# Designing a nanobody against an archaeal ArsR-type protein

The target is an HTH arsR-type domain-containing protein from a Candidatus Lokiarchaeota archaeon: MADVPDDYDKFKIIFMNSMILLILNEIFKNETITVSNIGETLDIYPGTILYHLNKLKELNLVRSTKNKAGKKIFLVNIELLKIYNNFFKEPDFSKLLQGI

The starting binder is a nanobody: QVQLVESGGGPVEAGGSLRLSCAASGRTSSISSLAWFRQAPGKEREFLSVLRWSSDRTSIADSVKGRFTMSRDPAKITVYLQMNGLKPEDTAVYYCAASNWYSGDLSGPALVVDDWGQGTQVTVSS

Folding the sequences together gives this model.
Amino acid sequence: MADVPDDYDKFKIIFMNSMILLILNEIFKNETITVSNIGETLDIYPGTILYHLNKLKELNLVRSTKNKAGKKIFLVNIELLKIYNNFFKEPDFSKLLQGI
Amino acid sequence: QVQLVESGGGPVEAGGSLRLSCAASGRTSSISSLAWFRQAPGKEREFLSVLRWSSDRTSIADSVKGRFTMSRDPAKITVYLQMNGLKPEDTAVYYCAASNWYSGDLSGPALVVDDWGQGTQVTVSS
């Protein structure tokens, strides 16, 4: 049996939301991306995207930084994502993880 | 949680070559990329190269492009820095670094280091 992650209840609520899979996929596909661009691609209001990104940042799954050109980029914690994909069955991040 | 051990440093004559190795152990399944940095006395730590473990893709700093190359051993969690045409200004402590963070931008500024090795000294004499 896999160990229960710290903050299990917080992660469960967040990871049961399939929108997280869509947002992370857009981050992996693009070297630089804005909240507005994610919203345009997914046809979702930018405020909703920002809400989910802030939750992912609180969980240390996502962080942001600037590249050499000063453009914002997002980083994803692969170890944590793999742990939660193995522990939570939905959404299934396996295809996303294969591409990286 | 990842232990990194560098080796292969030492004294070398100008124009010579060295191959540095970095062996990773511990929670190595968390590694997204491995990288080389160096730090000369009185200077800031300088990014040299990064390798994305899943794809073998590498990026190398312009300052050493054409002289340094990075590679890995596919049979174990080990990366190498091949340094050719060494110059006295290459004298530095060379560090291996590991990152758990995936970025589509494979560059020095995009690299978030989670673990550092102890470093290995390279001294290039004239």

The site includes target strand residues V62, R63, T65 to N67 and I73 to V76, helical residues F28, K29, I78, E79 and K82, and loop residues such as N30, E31, K68 and I100. Numbering runs sequentially along each chain, without an antibody scheme. All structures here are models, so every effect on binding is a prediction rather than a measurement.

Each candidate is built from the running best and compared with it. Replacements are always in the binder.

## CDR3 and its surroundings

What does R27N/Y102E/V112T do to the starting design? In CDR1, R27 forms a salt bridge with target E79. In CDR3, Y102 rests against target F28, I78 and I100 and shares a backbone hydrogen bond with V76, while V112 meets target R63.

The result is a large predicted loss, with no reliable placement of the binder. Putting a charge against a hydrophobic patch is a plausible cause, but the three replacements cannot be separated.

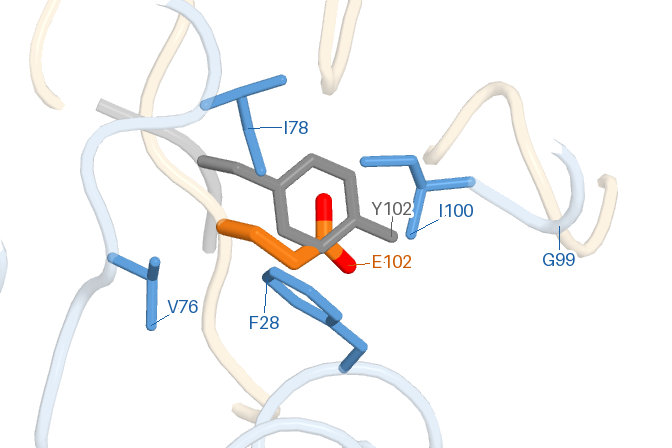
Y102E near target F28, V76, I78 and I100, with the old side chain gray, the new one orange and target residues blue. These views use one predicted model apiece and draw its polar contacts as dashes; some don't hold up in repeat predictions, and the text doesn't count them.

How does W101L/Y102Q fare? W101 spreads across target N60 to R63 and L75 to N77, next to Y102 on its hydrophobic patch.

Predicted binding is far weaker, and the model finds no convincing complex. Leucine and glutamine probably cannot cover the surface that the two aromatic side chains do.

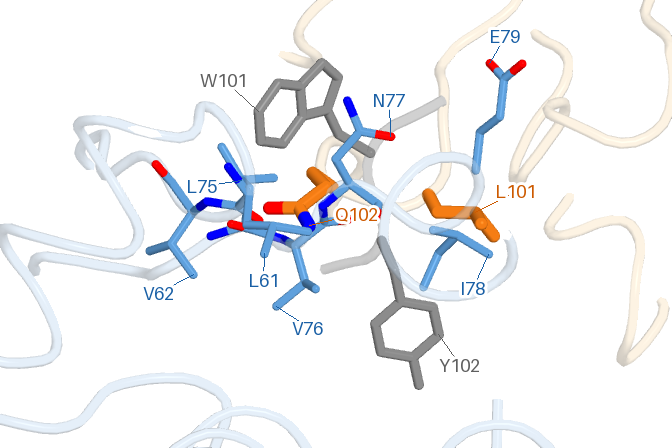
W101L/Y102Q laid onto the earlier pose, near target L61, V62 and L75 to E79.

What about D114N, at a CDR3 position with no lasting target contact?

This brings a predicted gain and becomes the running best. N114 also stays clear of the target, and binder S103 loosens from target L75. The contacts do not explain the gain; removing a negative charge may affect the loop or the overall electrostatics.

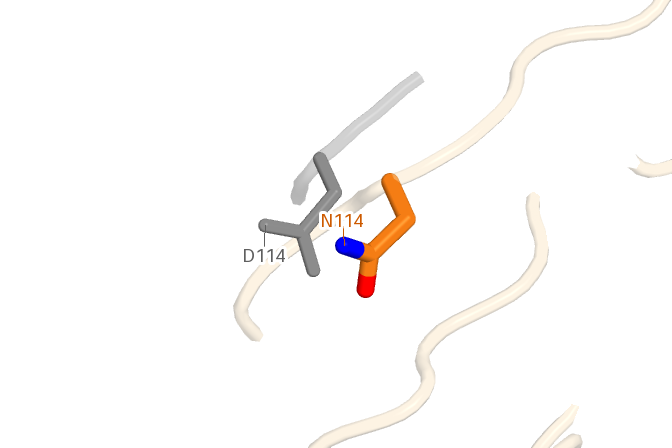
D114N, with no target residue close enough to be drawn.

What follows from D105R, where the CDR3 aspartate hydrogen-bonds to target N67 and lies against I73?

A large predicted loss follows, and the binding arrangement becomes uncertain. Arginine both reverses the charge and lengthens the side chain, and either change might disturb this spot.

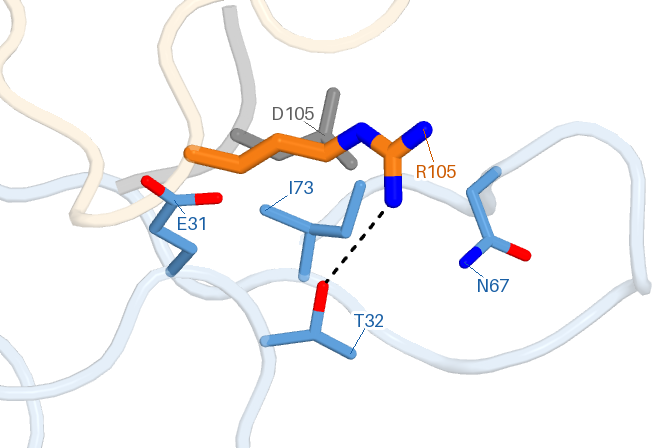
D105R near target E31, T32, N67 and I73.

How does W101I/G104K compare? W101 covers the target's strands, whereas G104 only grazes target N30 and E31.

Predicted binding falls sharply, again without a dependable pose. Both candidates lacking the tryptophan behave this way, suggesting that its broad ring matters, although neither changes it alone.

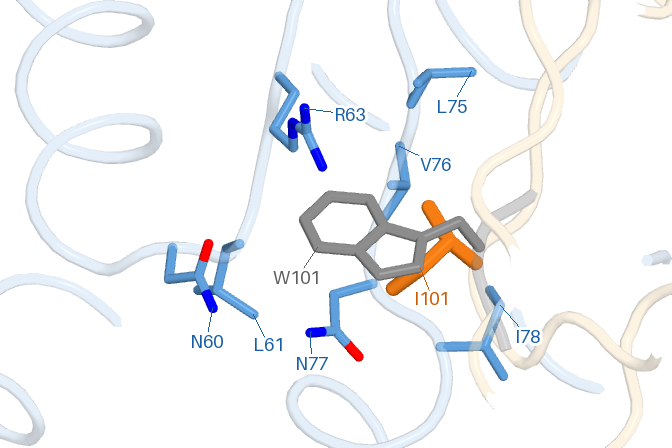
W101I laid onto the earlier pose, near target N60, L61, R63 and L75 to I78.

## CDR1 and the middle of CDR3

What happens with S30R, where the CDR1 serine sits against target E79?

The predicted loss is large, and no trustworthy complex emerges. Although arginine could pair with a glutamate, it may be too bulky here, and target K82 is nearby.

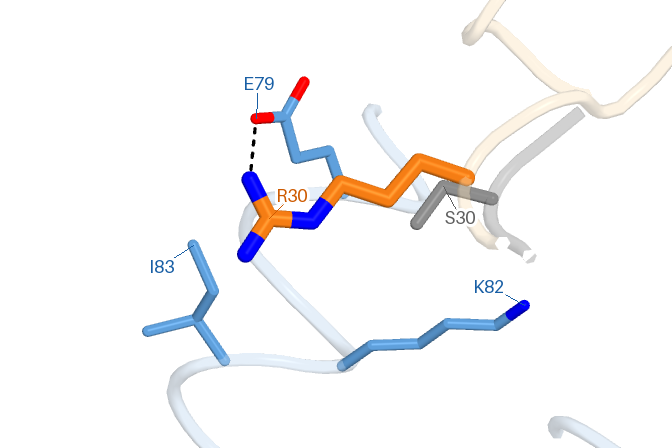
S30R near target E79, K82 and I83.

Does S103Q alter predicted binding? S103 lightly brushes target I73, F74 and L75.

Predicted binding is essentially unchanged, so the serine stays. Q103 only skims F74 and L75, apparently gaining little from its length.

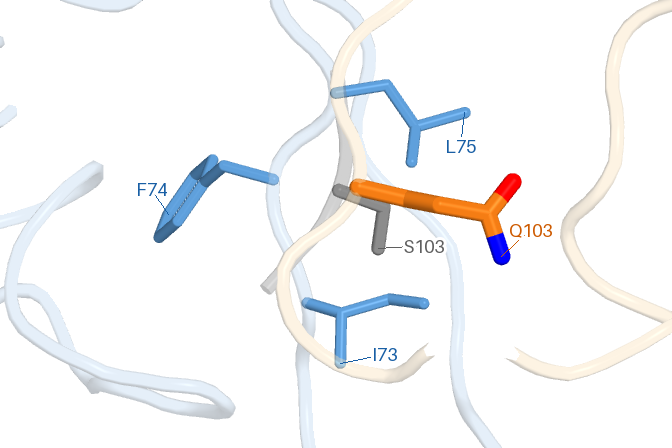
S103Q beside target I73, F74 and L75.

What is the effect of Y102F/L106F? Y102 meets target F28, I78 and I100, and L106 has only faint contact with target E31.

Predicted binding is weaker. F102 keeps those contacts and the backbone bond to V76, F106 remains marginal, and S103 settles against target L75. The contacts leave the loss unexplained; either the missing hydroxyl or the new ring at 106 could be responsible.

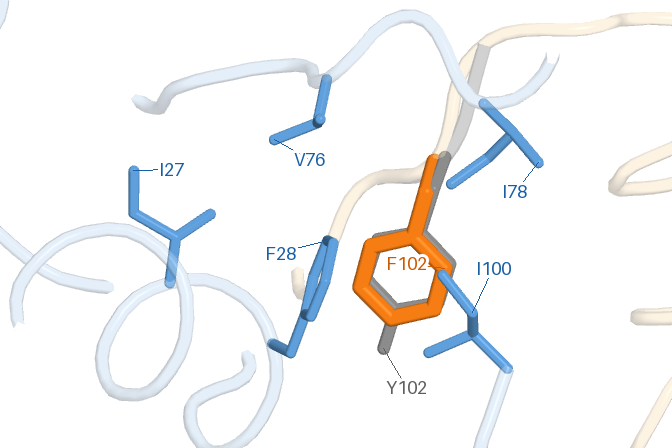
Y102F near target I27, F28, V76, I78 and I100.

Where does S32T/S103D lead? S32 in CDR1 just reaches target I78, and S103 skims target I73 to L75.

Predicted binding holds level, and neither replacement is kept. T32 now leans on I78 and D103 on L75, while binder R27 loses its salt bridge to target E79. These changes may offset one another, or each may matter little.

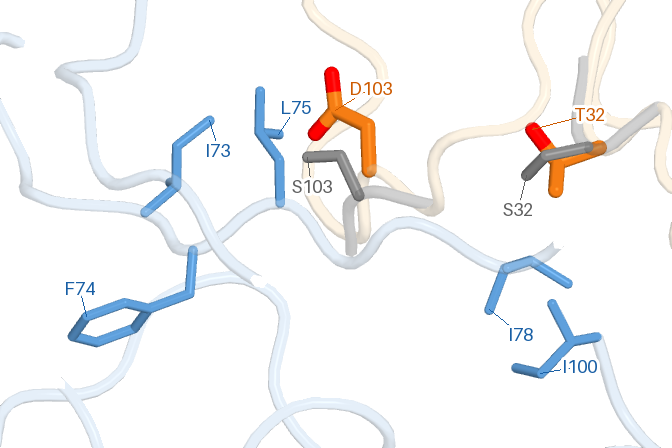
S32T/S103D near target I73 to L75, I78 and I100.

What comes of S30D/G104L, with S30 against target E79 and G104 at the fringe of target N30 and E31?

This pair gives a large predicted loss. D30 forms a salt bridge with target K82 but sits close to the equally negative E79, and L104 lies along target K29 to E31. Charge repulsion, or a nonpolar side chain on polar surface, could outweigh the added contacts.

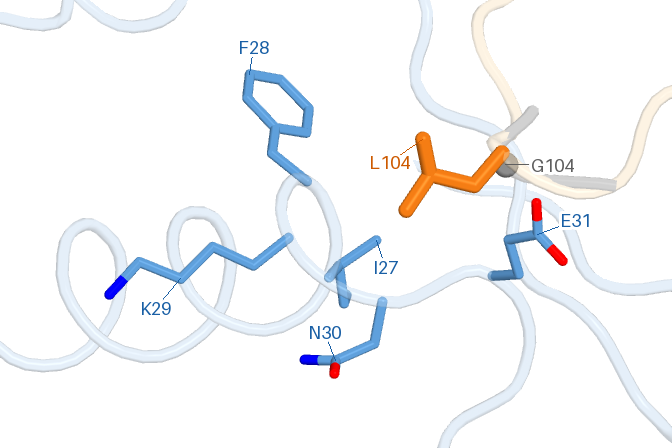
G104L beside target I27 to E31.

How does S30M/D105E/S107T perform? S30 touches target E79, D105 meets target N67 and I73, and S107 grazes N67.

Predicted binding weakens. M30 extends to target I83, E105 keeps the hydrogen bond to N67 but leaves I73, and T107 makes no steady contact. No single cause is isolated, though every enlargement of S30 has accompanied a predicted loss.

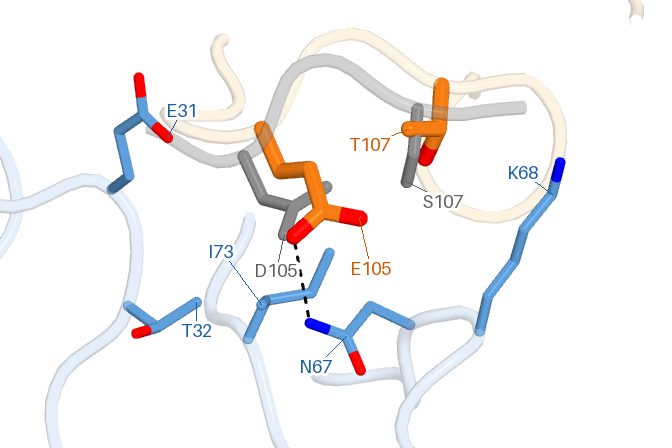
D105E/S107T near target E31, T32, N67, K68 and I73.

## CDR3 along the target's loops and strands

What does G104R do alone, given the glycine's slight contact with target N30 and E31?

There is no clear predicted change, and it is not adopted. R104 lies along target K29 to E31 and hydrogen-bonds to the K29 backbone. Binder S103 gains contact with target L75, but S54 eases away from target I100 and D105 from N67, so the changes may cancel.

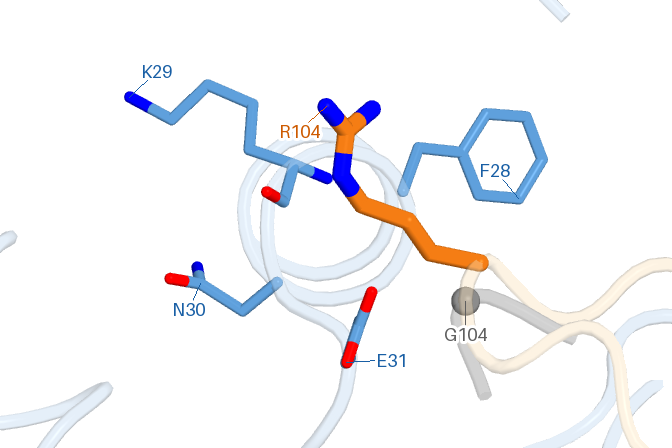
G104R beside target F28 to E31.

And A110S, where the alanine lightly touches target T65, I73 and L75?

Predicted binding stays about the same, and alanine remains. Serine makes the same faint contacts, its hydroxyl apparently finding no partner.

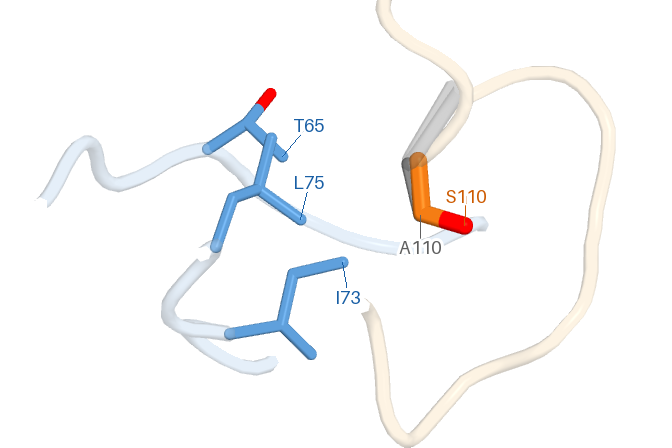
A110S near target T65, I73 and L75.

How does N100V/P109E turn out? Binder N100 shares a backbone hydrogen bond with target I78, and also touches and hydrogen-bonds to E79. P109 rests on target N67.

Predicted binding is stronger, making this the running best, with D114N retained. V100 keeps the backbone bond and still touches E79, without hydrogen-bonding to it. E109 meets target K68. Valine may favor an extended backbone, and glutamate may suit the nearby lysine, but neither is tested alone.

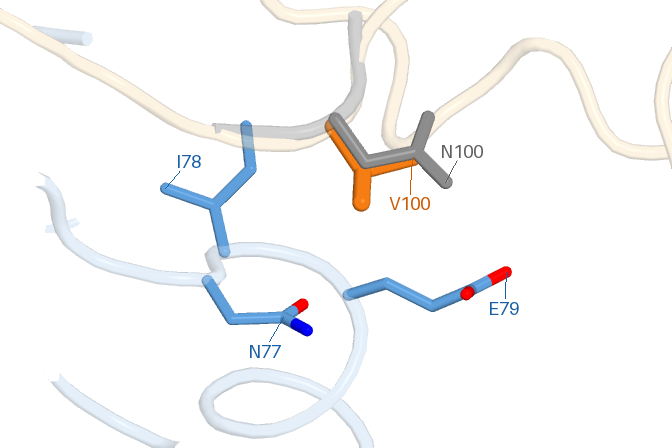
N100V beside target N77, I78 and E79.

What results from S29R/S32P/A110H? Binder S29 hydrogen-bonds through its backbone to target K82, S32 touches target I78, and A110 skims target I73 and L75.

The predicted loss is large. R29 and P32 preserve the earlier contacts, and H110 reaches target T65, N67 and I73 and bonds to the K66 backbone, while S103 leaves target L75. Proline might strain CDR1, or histidine might displace CDR3; the added contacts do not compensate.

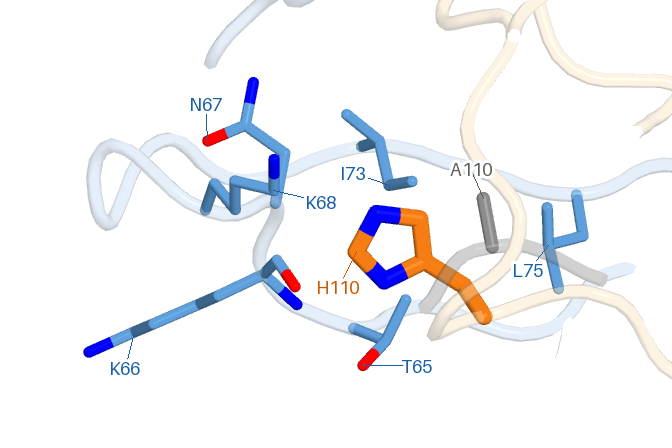
A110H among target T65 to K68, I73 and L75.

What does G104R/G108P/V112K yield? G104 grazes target N30 and E31, G108 has no steady contact, and V112 now only brushes target R63.

It yields a predicted gain, and all three replacements join the running best. R104 again lies along target K29 to E31, bonding to the K29 backbone. P108 stays off the target, and K112 contacts R63 despite their like charges. Binder E109 gains contact with target N67, while D105 loses its hydrogen bond there and S103 leaves L75. G104R alone was neutral in an earlier design, so the gain may depend on the combination, perhaps with proline stiffening the loop.

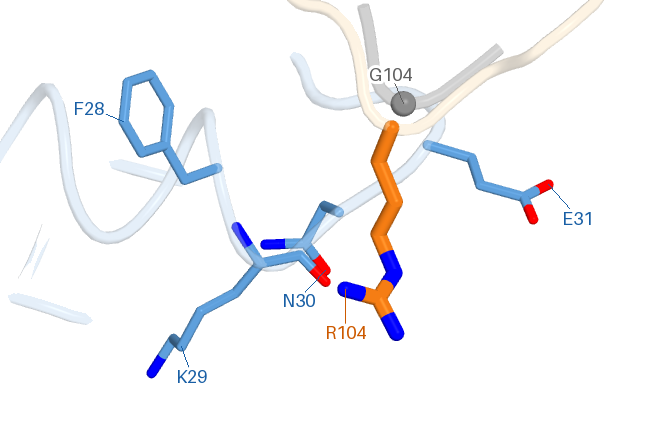
G104R near target F28, K29, N30 and E31.

What difference does K112F make, where the lysine lies against target R63?

Predicted binding is comparable, and lysine stays. F112 still contacts R63 without the like charge, suggesting that this position is fairly tolerant.

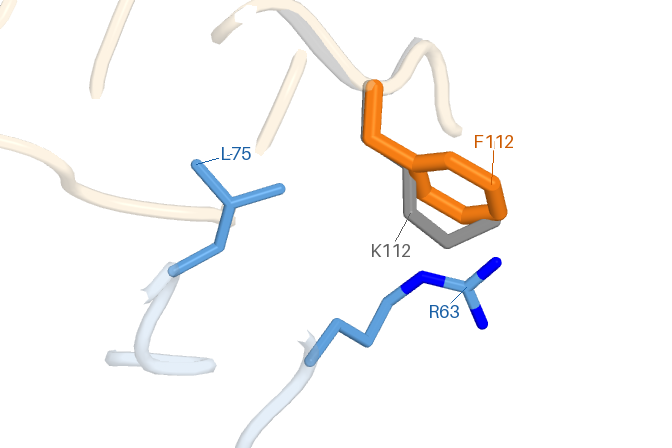
K112F near target R63 and L75.

## Around target I100

What is the effect of S54L, where the CDR2 serine is only just in reach of target I100?

Predicted binding is much weaker. L54 sits more firmly against I100, so the contacts do not explain the loss. Leucine may crowd the end of the target chain or disturb CDR2.

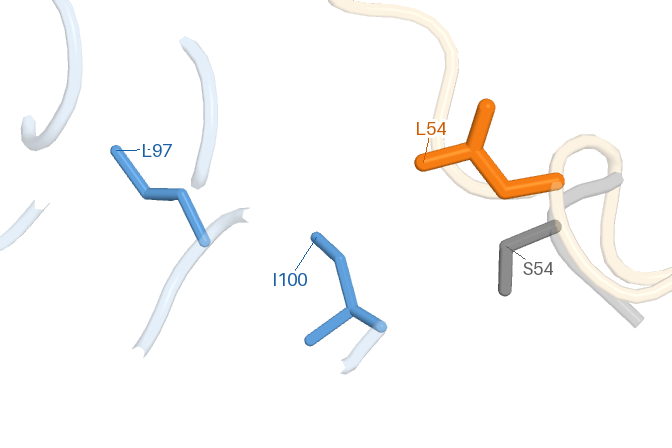
S54L near target L97 and I100.

How does Y102L fare? The tyrosine now rests against target F28 and I100 and keeps its backbone bond to V76.

It produces a large predicted loss. L102 retains those contacts and adds I78. Binder S54 and S103 gain hydrogen bonds to the backbones of target I100 and F74, respectively, and R104 reaches F28. Since this replacement is made alone, the tyrosine itself appears important, probably for how its ring, and perhaps its hydroxyl, fits the patch.

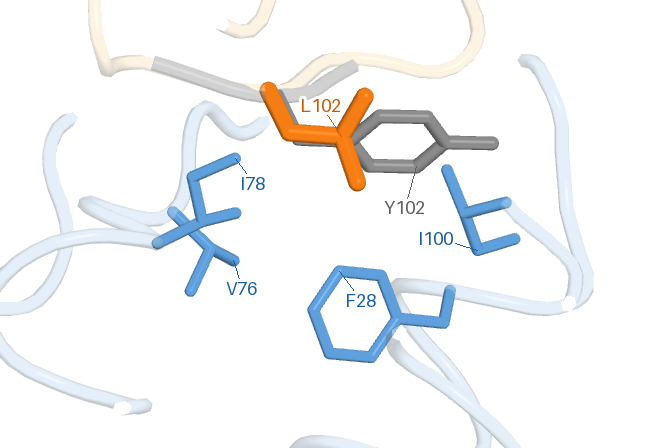
Y102L among target F28, V76, I78 and I100.

## What the target wants from a binder

The overall best carries N100V/G104R/G108P/P109E/V112K/D114N. Its modeled interface is confident, and its predicted binding is far stronger than that of the starting design.

Its sequence is: QVQLVESGGGPVEAGGSLRLSCAASGRTSSISSLAWFRQAPGKEREFLSVLRWSSDRTSIADSVKGRFTMSRDPAKITVYLQMNGLKPEDTAVYYCAASVWYSRDLSPEALKVNDWGQGTQVTVSS

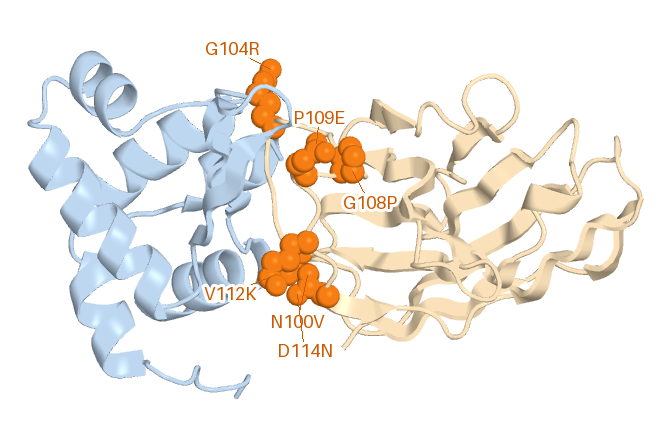
The whole final complex, with the target pale blue, the binder pale orange and side chains that differ from the start shown as orange spheres.

The predictions favor an interface centered on CDR3 positions 100 to 102, with backbone hydrogen bonds to target I78 and V76. They favor tyrosine at 102 against target F28 and I100, and tryptophan at 101 across the strands, although W101 was only replaced alongside other residues.

Around this core, they favor small serines at binder positions 30 and 54, aspartate at 105 and asparagine at 114. Valine at 100, arginine at 104, proline at 108, glutamate at 109 and lysine at 112 are supported as parts of combinations. Position 103 accepts other polar side chains, 110 accepts alanine or serine, and 112 accepts lysine or phenylalanine.

The predictions argue against removing the central aromatic rings, adding bulk at 30 or 54, and placing arginine at 105. Extra contacts alone are a poor guide, since several candidates gain them while losing predicted binding.